The target was an SRPBCC domain-containing protein from Mesorhizobium.

Target sequence: MDRKLVEPDVSDRPHDTRVERVMSASCQAIYRSFTTDWEGWFALEGALIADPVLNGQLFFVVEHEGKRHPHYGRFLTLEPDRKVELTWLTGTDGTQGAETVLSVDLEPRAGGCTLTLIHRGFYDQEHADHHGKSWEQILAGLDKRLTN

Starting antibody Fv, with heavy (H:) and light (L:) chains each numbered sequentially: VH: QVQLQQSDAELVKPGASVKISCKASGYTSTSYYMHWVKQKPEQGLEWIGYISLDRGKTKYNEKFKGKATLTADKSSSTAYMQLNSLTSEDSAVYFCKMSSLDYWGQGTTLTVSS VL: DIVMTQSQKFMSTSLGNRVSVTCKASQNLDRMLAWFQQKPGQSPKTLIYSASTRASGVPDRFTGSGSGTDFTLTINNVQSEDLAEYFCQQLWSVPLTFGGGTKLEIK

The predicted pose of the binder on its target:
């Protein structure tokens, strides 16, 4: 099989958000969470496909207020324990059907890992800002889960 | 290369229990879910449940609660399924499957015979 | 539980033909449907994820289509090695149920 990587074109969707957080969890644990281990911290258990190879599929469901929200993606960059880049496509209350890009960079630190998350390709800044605020809360929860 | 190796075929008496193993090799992450699937001739495939290998968290198809018990040994990357109170209806081929990587074990044939 | 129905249990075709295997869900799956191929005496192998995405190493002659409740696996230019049983499985919610299967015979 020969599947060519197709980079998303976000030039007409220039809005983004950036979150930086010093995590107590290791870079390895965080990397696994953003590749194979989505269930339990973000994804609804039993509804995950993750194939962390170039252009590999990512799919999962998030349950919120009794509704299920599918999340579609594909892996763009995989540098073990250092970087994960993937596409992120959700519905009306998320990316509005746009194929956005999520980049997670991990830098080792004594006693933890510095995480930088950039989520880009939004139609407007309001949705980008909302995702940024959501990511701040989500990452804090992930860190607690990985260190508990 | 990822490989899922299941334990050998079993021939057992009704009322007994059996424990089937599934060992993963060639995969560097231990944070994955192992699924179990039952296949009987003419009845197709049935999803039994899954277990998270590193955390031991399980989810069962209600049909198999009380029949199947899923466990895991993270240190050996091995998942186990115990089947209790065996009857002829439990005679089947049982597969393990890694949830996100499309890797199936070779199957374990269970025959329950008096 | 989501019921997956494959209405044709058997299908027969000739080499080079086109066949379509159908799968119907009792509720909306969006695109969360997989197709599997199982040859006699073998473990299942995944052909299609997310209704239409081919798994690694799967020939272009296998295509998946549909969304919601109605899904189709199409095999173009059928080859002798396509003699197998084909199953759909929903990946939307546990229990992750399978269709009853469709056996493809080549005559």
């Amino acid at each position: 099989m020969d599947r060519k990587l197709v980079e998303p074109d976000v030039s007409d969707r220039p809005h983004d958000t950036r979150v930086e957080r010093v995590m107590s969890a290791s870079c390895q644990a965080i990397y696994r969470s953003f590749t194979t281990d989505w269930e339990g911290w973000f994804a609804l258990e039993g509804a995950l496909i993750a194939d962390p190879v170039l252009n590999g599929q990512l799919f999962f469901v998030v349950e919120h207020e009794g509704k299920r929200h599918p999340h579609y993606g594909r892996f763009l960059t995989l540098e073990p324990d250092r970087k994960v880049e993937l596409t992120w496509l959700t519905g009306t209350d998320g990316t509005q059907g746009a194929e956005t890009v999520l980049s997670v960079d991990l830098e080792p630190r004594a006693g933890g890992c510095t995480l930088t998350l950039i989520h880009r390709g939004f139609y407007d800044q309001e949705h980008a800002d909302h995702h940024g605020k959501s990511w701040e809360q989500i990452l804090a929860g992930l860190d607690k889960r990985l260190t508990n | 290369q990822v490989q899922l190796q299941q334990s050998d075929a079993e021939l057992v008496k009704p009322g007994a229990s059996v424990k089937i193993s599934c060992k993963a090799s060639g995969y560097t992450s231990t944070s994955y879910y192992m699924h179990w699937v039952k296949q009987k001739p003419e009845q197709g495939l049935e999803w039994i449940g899954y277990i998270s290998l590193d955390r031991g968290k399980t989810k069962y198809n209600e049909k198999f609660k009380g029949k199947a018990t899923l466990t895991a040994d993270k240190s050996s990357s091995t998942a186990y399924m115990q089947l209790n109170s065996l009857t002829s209806e439990d005679s089947a081929v049982y597969f393990c499957k890694m949830s996100s990587l499309d890797y199936w074990g070779q199957g374990t044939t269970l025959t329950v015979s008096s | 539980d989501i019921v997956m129905t494959q209405s044709q249990k058997f299908m027969s075709t000739s080499l080079g033909n086109r066949v379509s295997v159908t799968c119907k869900a009792s509720q909306n799956l969006d695109r969360m449907l997989a197709w599997f191929q199982q040859k006699p005496g073998q473990s299942p192998k995944t052909l299609i994820y997310s209704a239409s995405t081919r798994a690694s190493g799967v020939p272009d002659r296998f295509t998946g289509s549909g969304s919601g409740t109605d899904f189709t696996l199409t095999i173009n230019n059928v080859q002798s090695e396509d003699l197998a049983e084909y199953f759909c499985q929903q990946l939307w919610s546990v229990p992750l149920t399978f269709g009853g299967g469709t056996k493809l015979e080549i005559k």

All structures and effects described here were computed, and remain plausible predictions without experimental confirmation.

## Trial 1

The swaps L:S56→R and L:L91→F greatly increased predicted affinity. In CDR-L2, serine had only grazed the target's M1 (target residues carry no prefix), whereas arginine formed a salt bridge with D51 and lay against V53. In CDR-L3, phenylalanine settled onto A47, I49 and F59, a hydrophobic patch that leucine had scarcely reached. The pose also shifted, adding contacts with F60 and P70 but removing a hydrogen bond to Q57. Either swap could have contributed, and this design became the parent for subsequent swaps.

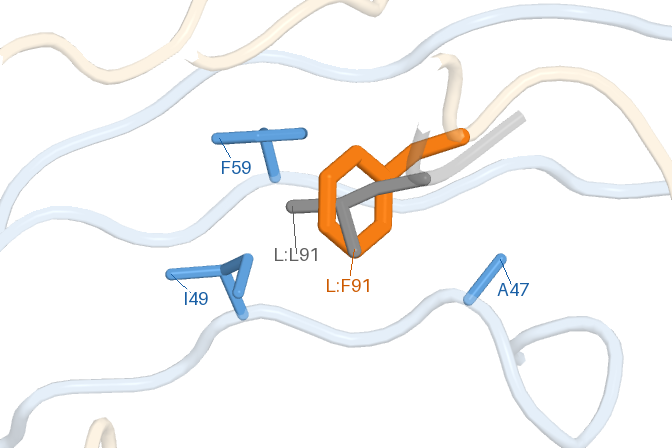
L:L91→F beside A47, I49 and F59, with the old side chain gray, the new one orange and target residues blue. Each close-up shows one of several predicted models, with close polar atoms joined by dashes; the text goes by what most predictions agree on, which may be fewer bonds.

## Trial 2

With L:Y49→N and L:R54→G, predicted affinity was essentially unchanged. Asparagine at framework position 49 kept tyrosine's contacts with I49 and F59 but lost Q57. Glycine, replacing an arginine with no stable target contact, merely brushed R3 and Q57. The parent was retained.

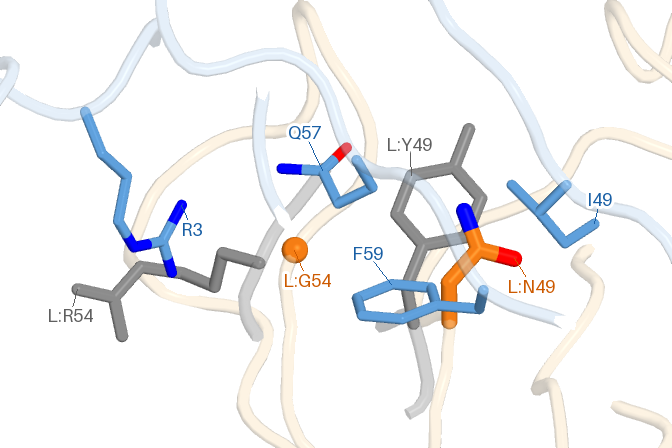
L:Y49→N and L:R54→G with R3, I49, Q57 and F59.

## Trial 3

The variant carrying H:Y50→F and L:R54→D was predicted to bind more tightly. Phenylalanine in CDR-H2 rested on E45 and G46, as tyrosine had. Aspartate only grazed R3, although a negative charge may suit that neighbour better than a positive one. The contacts offered no firm explanation, and both swaps were carried forward.

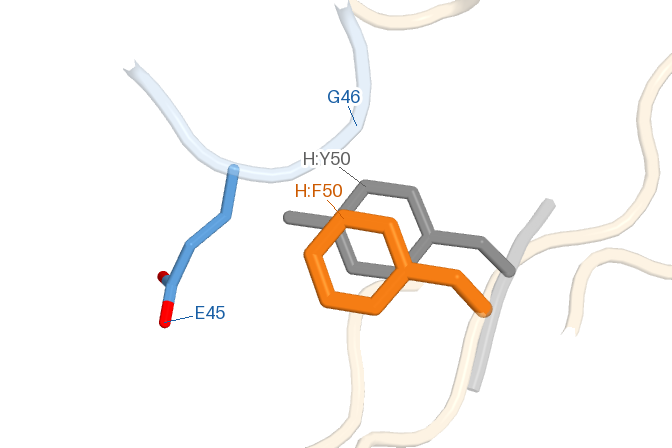
H:Y50→F beside E45 and G46.

## Trial 4

Combining L:T53→L with L:F91→Y decreased predicted affinity sharply. Leucine in CDR-L2 kept threonine's contact with Q57 and exchanged R3 for F59. Tyrosine held on to I49 but lost A47 and F59, perhaps because its hydroxyl was poorly accommodated in that nonpolar patch. Neither swap was kept.

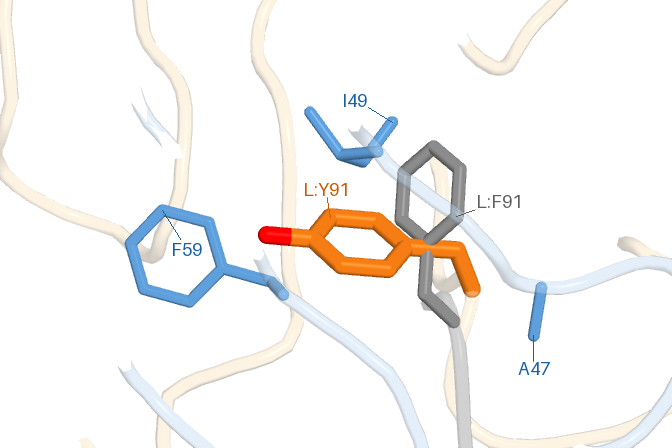
L:F91→Y beside A47, I49 and F59.

## Trial 5

The reversions L:D54→R and L:F91→L lowered predicted affinity. Arginine gave up the faint contact with R3, and leucine, like tyrosine before it, retained only I49. L:L96 gained G46, but heavy-chain contacts with R32, T36 and P52 disappeared. Phenylalanine thus seemed the best fit at L:91, though its effect was not isolated. The parent stood.

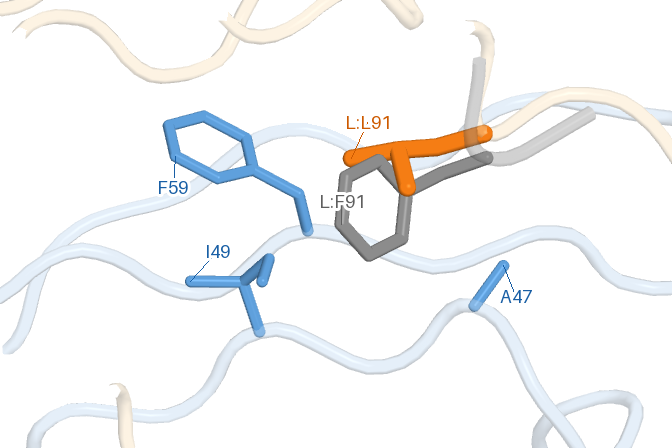
L:F91→L beside A47, I49 and F59.

## Trial 6

Predicted affinity increased with H:S52→R and H:L101→I. Arginine replaced a serine without a stable contact and approached R145, ordinarily an unfavourable pairing. In CDR-H3, isoleucine kept leucine's contact with P52 but lost T36. Nearby, H:D102 gained I49, while H:S100 lost a backbone hydrogen bond with A50. These changes did not readily explain the gain, but the variant became the new parent.

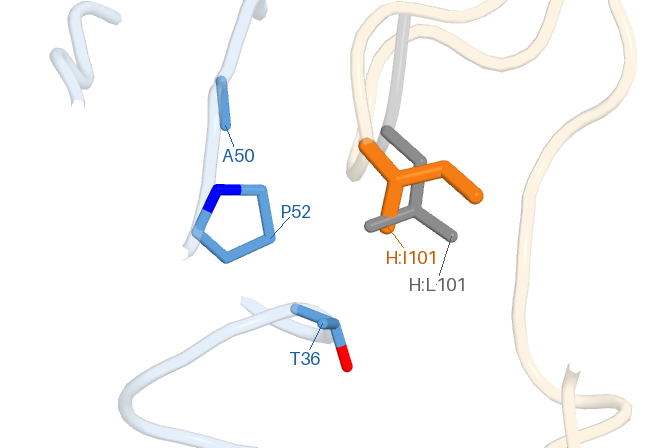
H:L101→I with T36, A50 and P52.

## Trial 7

Reverting H:F50→Y and L:R56→S produced a design predicted to bind far more weakly. No reliable pose emerged, so its contacts could not be assessed. In the parent, which was kept, phenylalanine lay on E45 and G46, and arginine engaged D51 and V53. Removing the D51 salt bridge was one plausible cause.

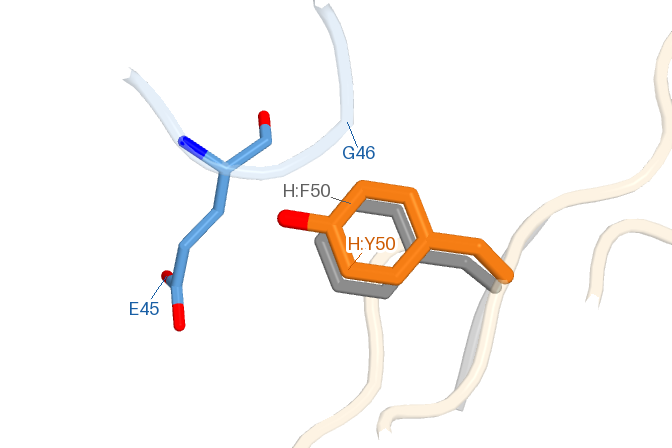
H:F50→Y beside E45 and G46, with the variant superposed on the parent's pose.

## Trial 8

H:S29→Y together with H:S99→T left predicted affinity about level. Tyrosine in CDR-H1 lay against R32 as serine had, although H:T28 lost its hydrogen bond to that residue. Threonine in CDR-H3 packed less against L48 but preserved the hydrogen bonds to the L48 and A50 backbones, which may explain the tolerance. The parent remained in place.

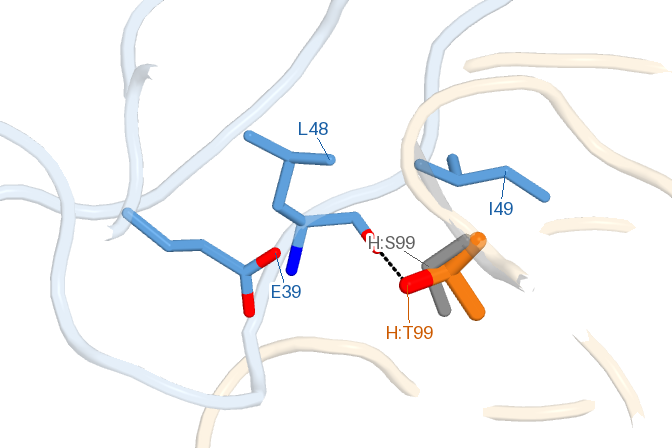
H:S99→T with E39, L48 and I49.

## Trial 9

The pair H:S100→A and L:M32→L caused a large decrease in predicted affinity. Serine had rested on T36, whereas alanine only skimmed T36, L48 and A50. In CDR-L1, leucine retained F59, P70 and Y72 but lost F60 and V61. Methionine's longer, unbranched side chain probably followed this hydrophobic surface better. Both swaps were discarded.

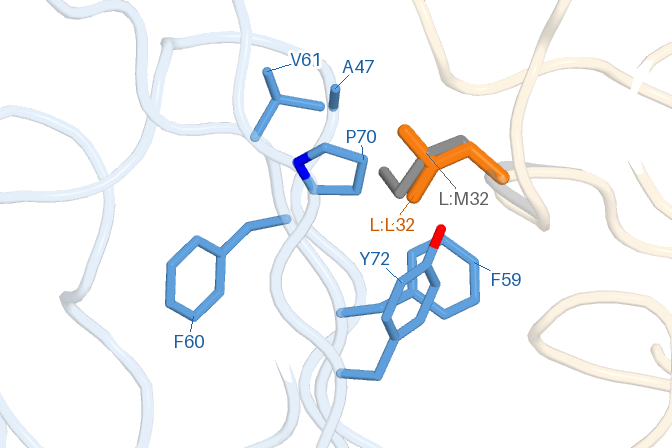
L:M32→L with F59, F60, V61, P70 and Y72.

## Trial 10

After H:Y33→F and L:Y49→R, the design was predicted to bind much more weakly. Phenylalanine in CDR-H1 still lay on E39 and E45 but lacked the hydroxyl that had bonded to E45. Arginine kept F59 and formed a salt bridge with D51, while losing I49 and Q57. The new ion pair may have added little, since L:R56 already served D51 in the parent. The variant was dropped.

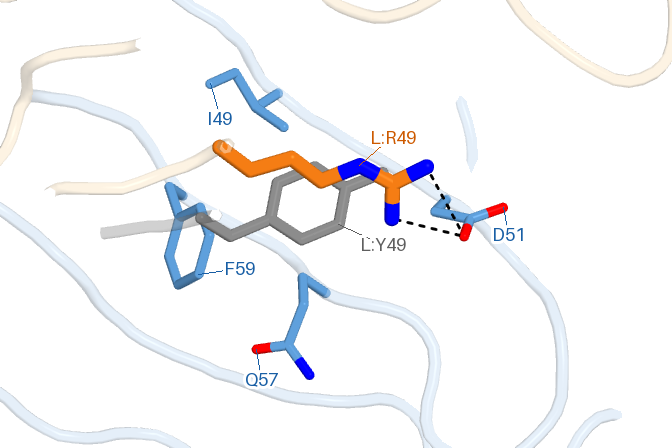
L:Y49→R with I49, D51, Q57 and F59.

## Trial 11

Predicted affinity decreased with H:Y27→F and H:K97→Y. Tyrosine 27 in CDR-H1 had both touched and hydrogen-bonded to T36, whereas phenylalanine made no lasting contact, suggesting that the hydroxyl anchored the ring. At the base of CDR-H3, tyrosine lost lysine's marginal contact with I49. H:S100 also left T36, and H:Y32 replaced H:T28 in bonding to R32. The parent was unchanged.

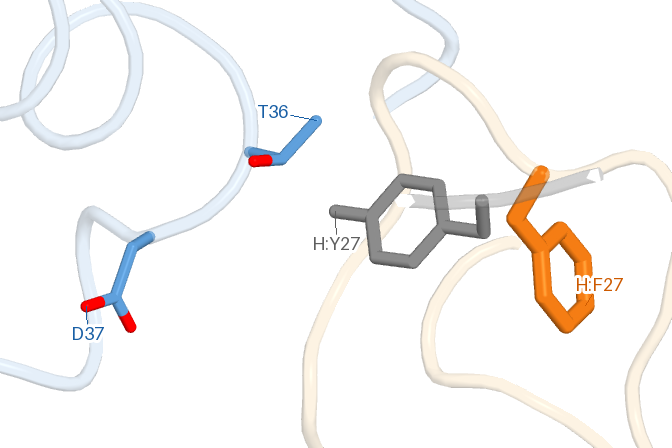
H:Y27→F near T36 and D37.

## Trial 12

The design with H:Y27→L and H:H35→N was predicted to bind more weakly. Leucine, likewise lacking a hydroxyl, failed to hold T36, and the smaller asparagine barely reached G46, where histidine had packed. H:S100 moved from T36 to L48 and A50, and H:T28 lost its bond to R32. Looser CDR-H1 contact was a likely cause, and neither swap was adopted.

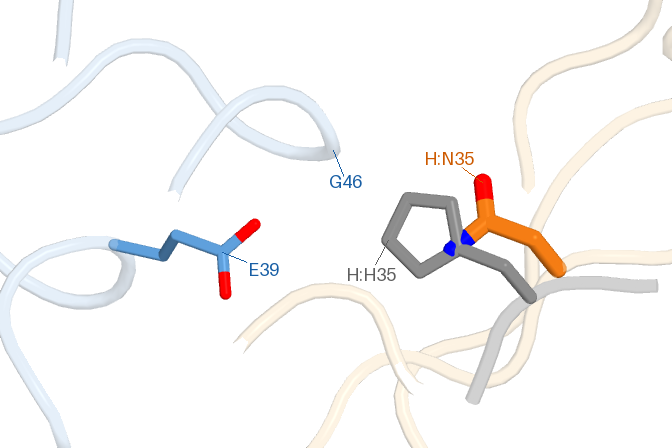
H:H35→N near E39 and G46.

## Trial 13

Pairing H:S100→A with L:R56→S reduced predicted affinity steeply. Alanine lay on A50 instead of T36. Serine gave up the D51 salt bridge and the V53 contact, only brushing M1 and D2. Each swap had appeared in an earlier large loss, but neither was tested alone, so their shares remained uncertain. The parent was kept.

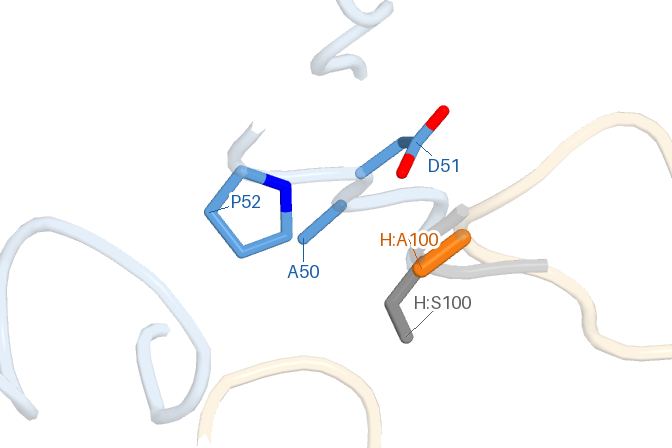
H:S100→A with A50, D51 and P52, the parent being superposed on the variant's pose.

## Trial 14

H:S99→Q and H:S100→T made no appreciable difference to predicted affinity. Glutamine lost serine's hydrogen bonds and only grazed G46, L48 and I49. Threonine left T36 but hydrogen-bonded to E39, packed against L48 and A50, and took up the backbone bond with A50. One position apparently compensated for the other, and the parent was not replaced.

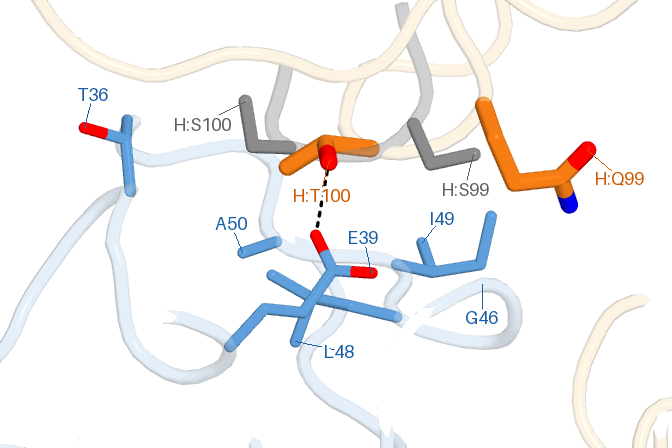
H:S99→Q and H:S100→T with T36, E39, G46, L48, I49 and A50.

## Trial 15

A large decrease in predicted affinity followed H:Y33→D and H:R52→Y. Aspartate forfeited tyrosine's packing and its hydrogen bond to E45, and placed a negative charge near E39. The new tyrosine at H:52 packed against E39 and E45, and the like-charge approach to R145 disappeared. Those gains were probably outweighed by repulsion and the missing hydrogen bond. Both swaps were set aside.

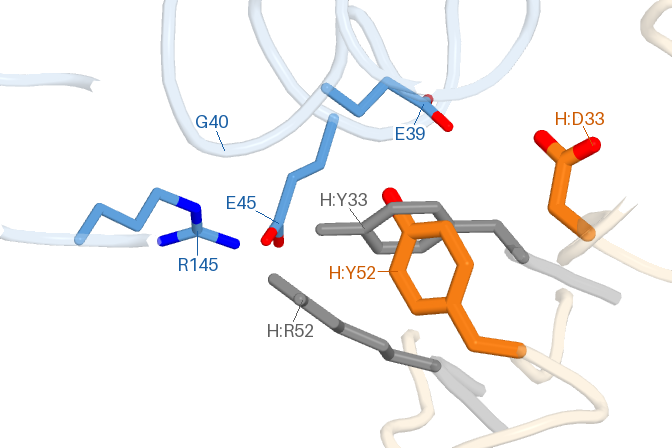
H:Y33→D and H:R52→Y with E39, G40, E45 and R145.

## Trial 16

With L:Y49→F and L:L96→R, the design was predicted to bind far more weakly. Phenylalanine retained I49, Q57 and F59 but lost D51. In CDR-L3, arginine kept leucine's contact with G46 and added a hydrogen bond to its backbone, while heavy-chain contacts with R32 and I49 were lost. Burying a charge may have been costly, but the contacts did not account for so large a fall. The parent stayed.

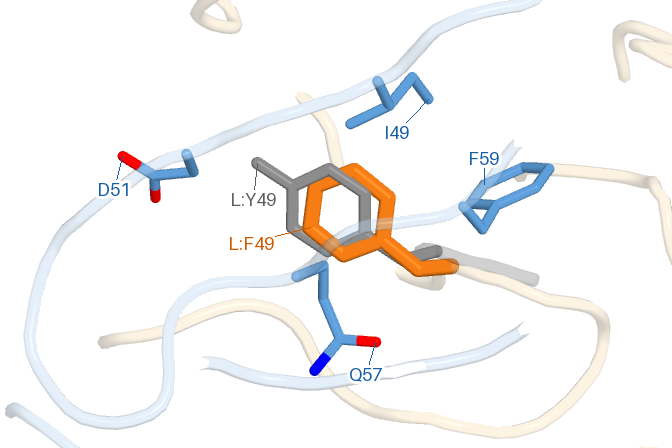
L:Y49→F with I49, D51, Q57 and F59.

## Trial 17

Introducing H:K57→L and L:M32→F greatly decreased predicted affinity. No dependable pose was obtained. Leucine could not reproduce the salt bridge between this CDR-H2 lysine and E45, and a rigid ring may have fitted poorly where methionine spanned F59, F60, V61, P70 and Y72. Neither swap was carried forward.

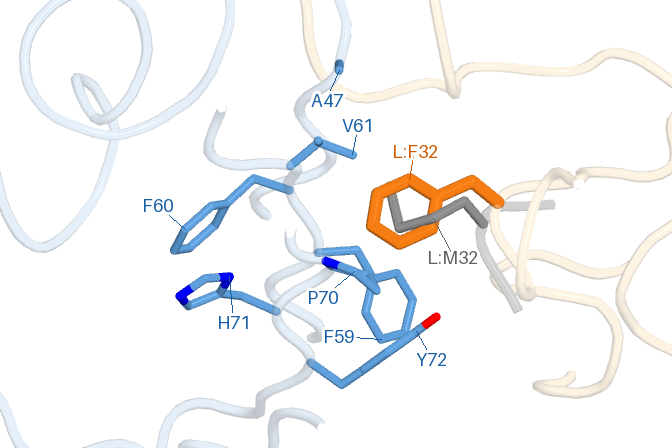
L:M32→F with F59, F60, V61, P70 and Y72.

## The final design

The best design was that of trial 6, carrying H:Y50→F, H:S52→R, H:L101→I, L:R54→D, L:S56→R and L:L91→F. Its interface was modelled with confidence, and it was predicted to bind far more tightly than the starting Fv.

Final sequence: VH: QVQLQQSDAELVKPGASVKISCKASGYTSTSYYMHWVKQKPEQGLEWIGFIRLDRGKTKYNEKFKGKATLTADKSSSTAYMQLNSLTSEDSAVYFCKMSSIDYWGQGTTLTVSS VL: DIVMTQSQKFMSTSLGNRVSVTCKASQNLDRMLAWFQQKPGQSPKTLIYSASTDARGVPDRFTGSGSGTDFTLTINNVQSEDLAEYFCQQFWSVPLTFGGGTKLEIK

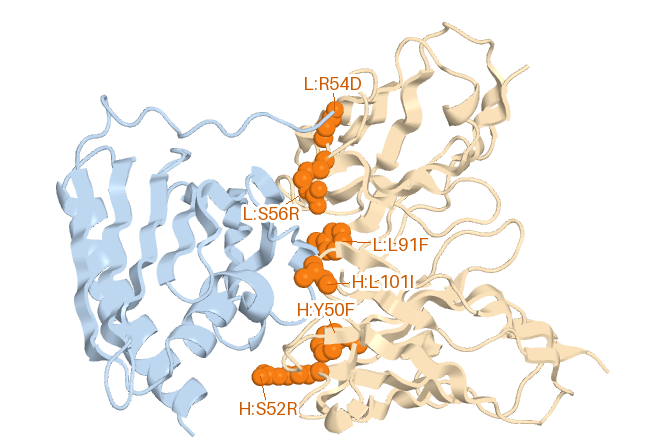
The final complex, with the target pale blue, the binder pale orange and side chains that differ from the start as orange spheres.

Because swaps came in pairs, preferences at single positions remained inferences. On the light chain, the predictions favoured phenylalanine at L:91 against the hydrophobic L48, I49 and F59, flexible methionine at L:32 across F59 to V61, P70 and Y72, and arginine at L:56 opposite D51. On the heavy chain, they favoured tyrosines at H:27 and H:33, bonding to T36 and E45, with lysine at H:57 also pairing with E45. H:F50, H:H35 and L:L96 covered G46, while CDR-H3 bonded to the backbone at L48 and A50, with serine or threonine at H:100.

The predictions argued against removing those hydroxyls or salt bridges, placing an acid near E39, substituting leucine or phenylalanine at L:32, using leucine or tyrosine at L:91, and introducing arginine at L:49 or L:96. Overall, they favoured closely fitted nonpolar side chains around I49 and F59, flanked by hydrogen-bond donors and positive charges facing E45 and D51.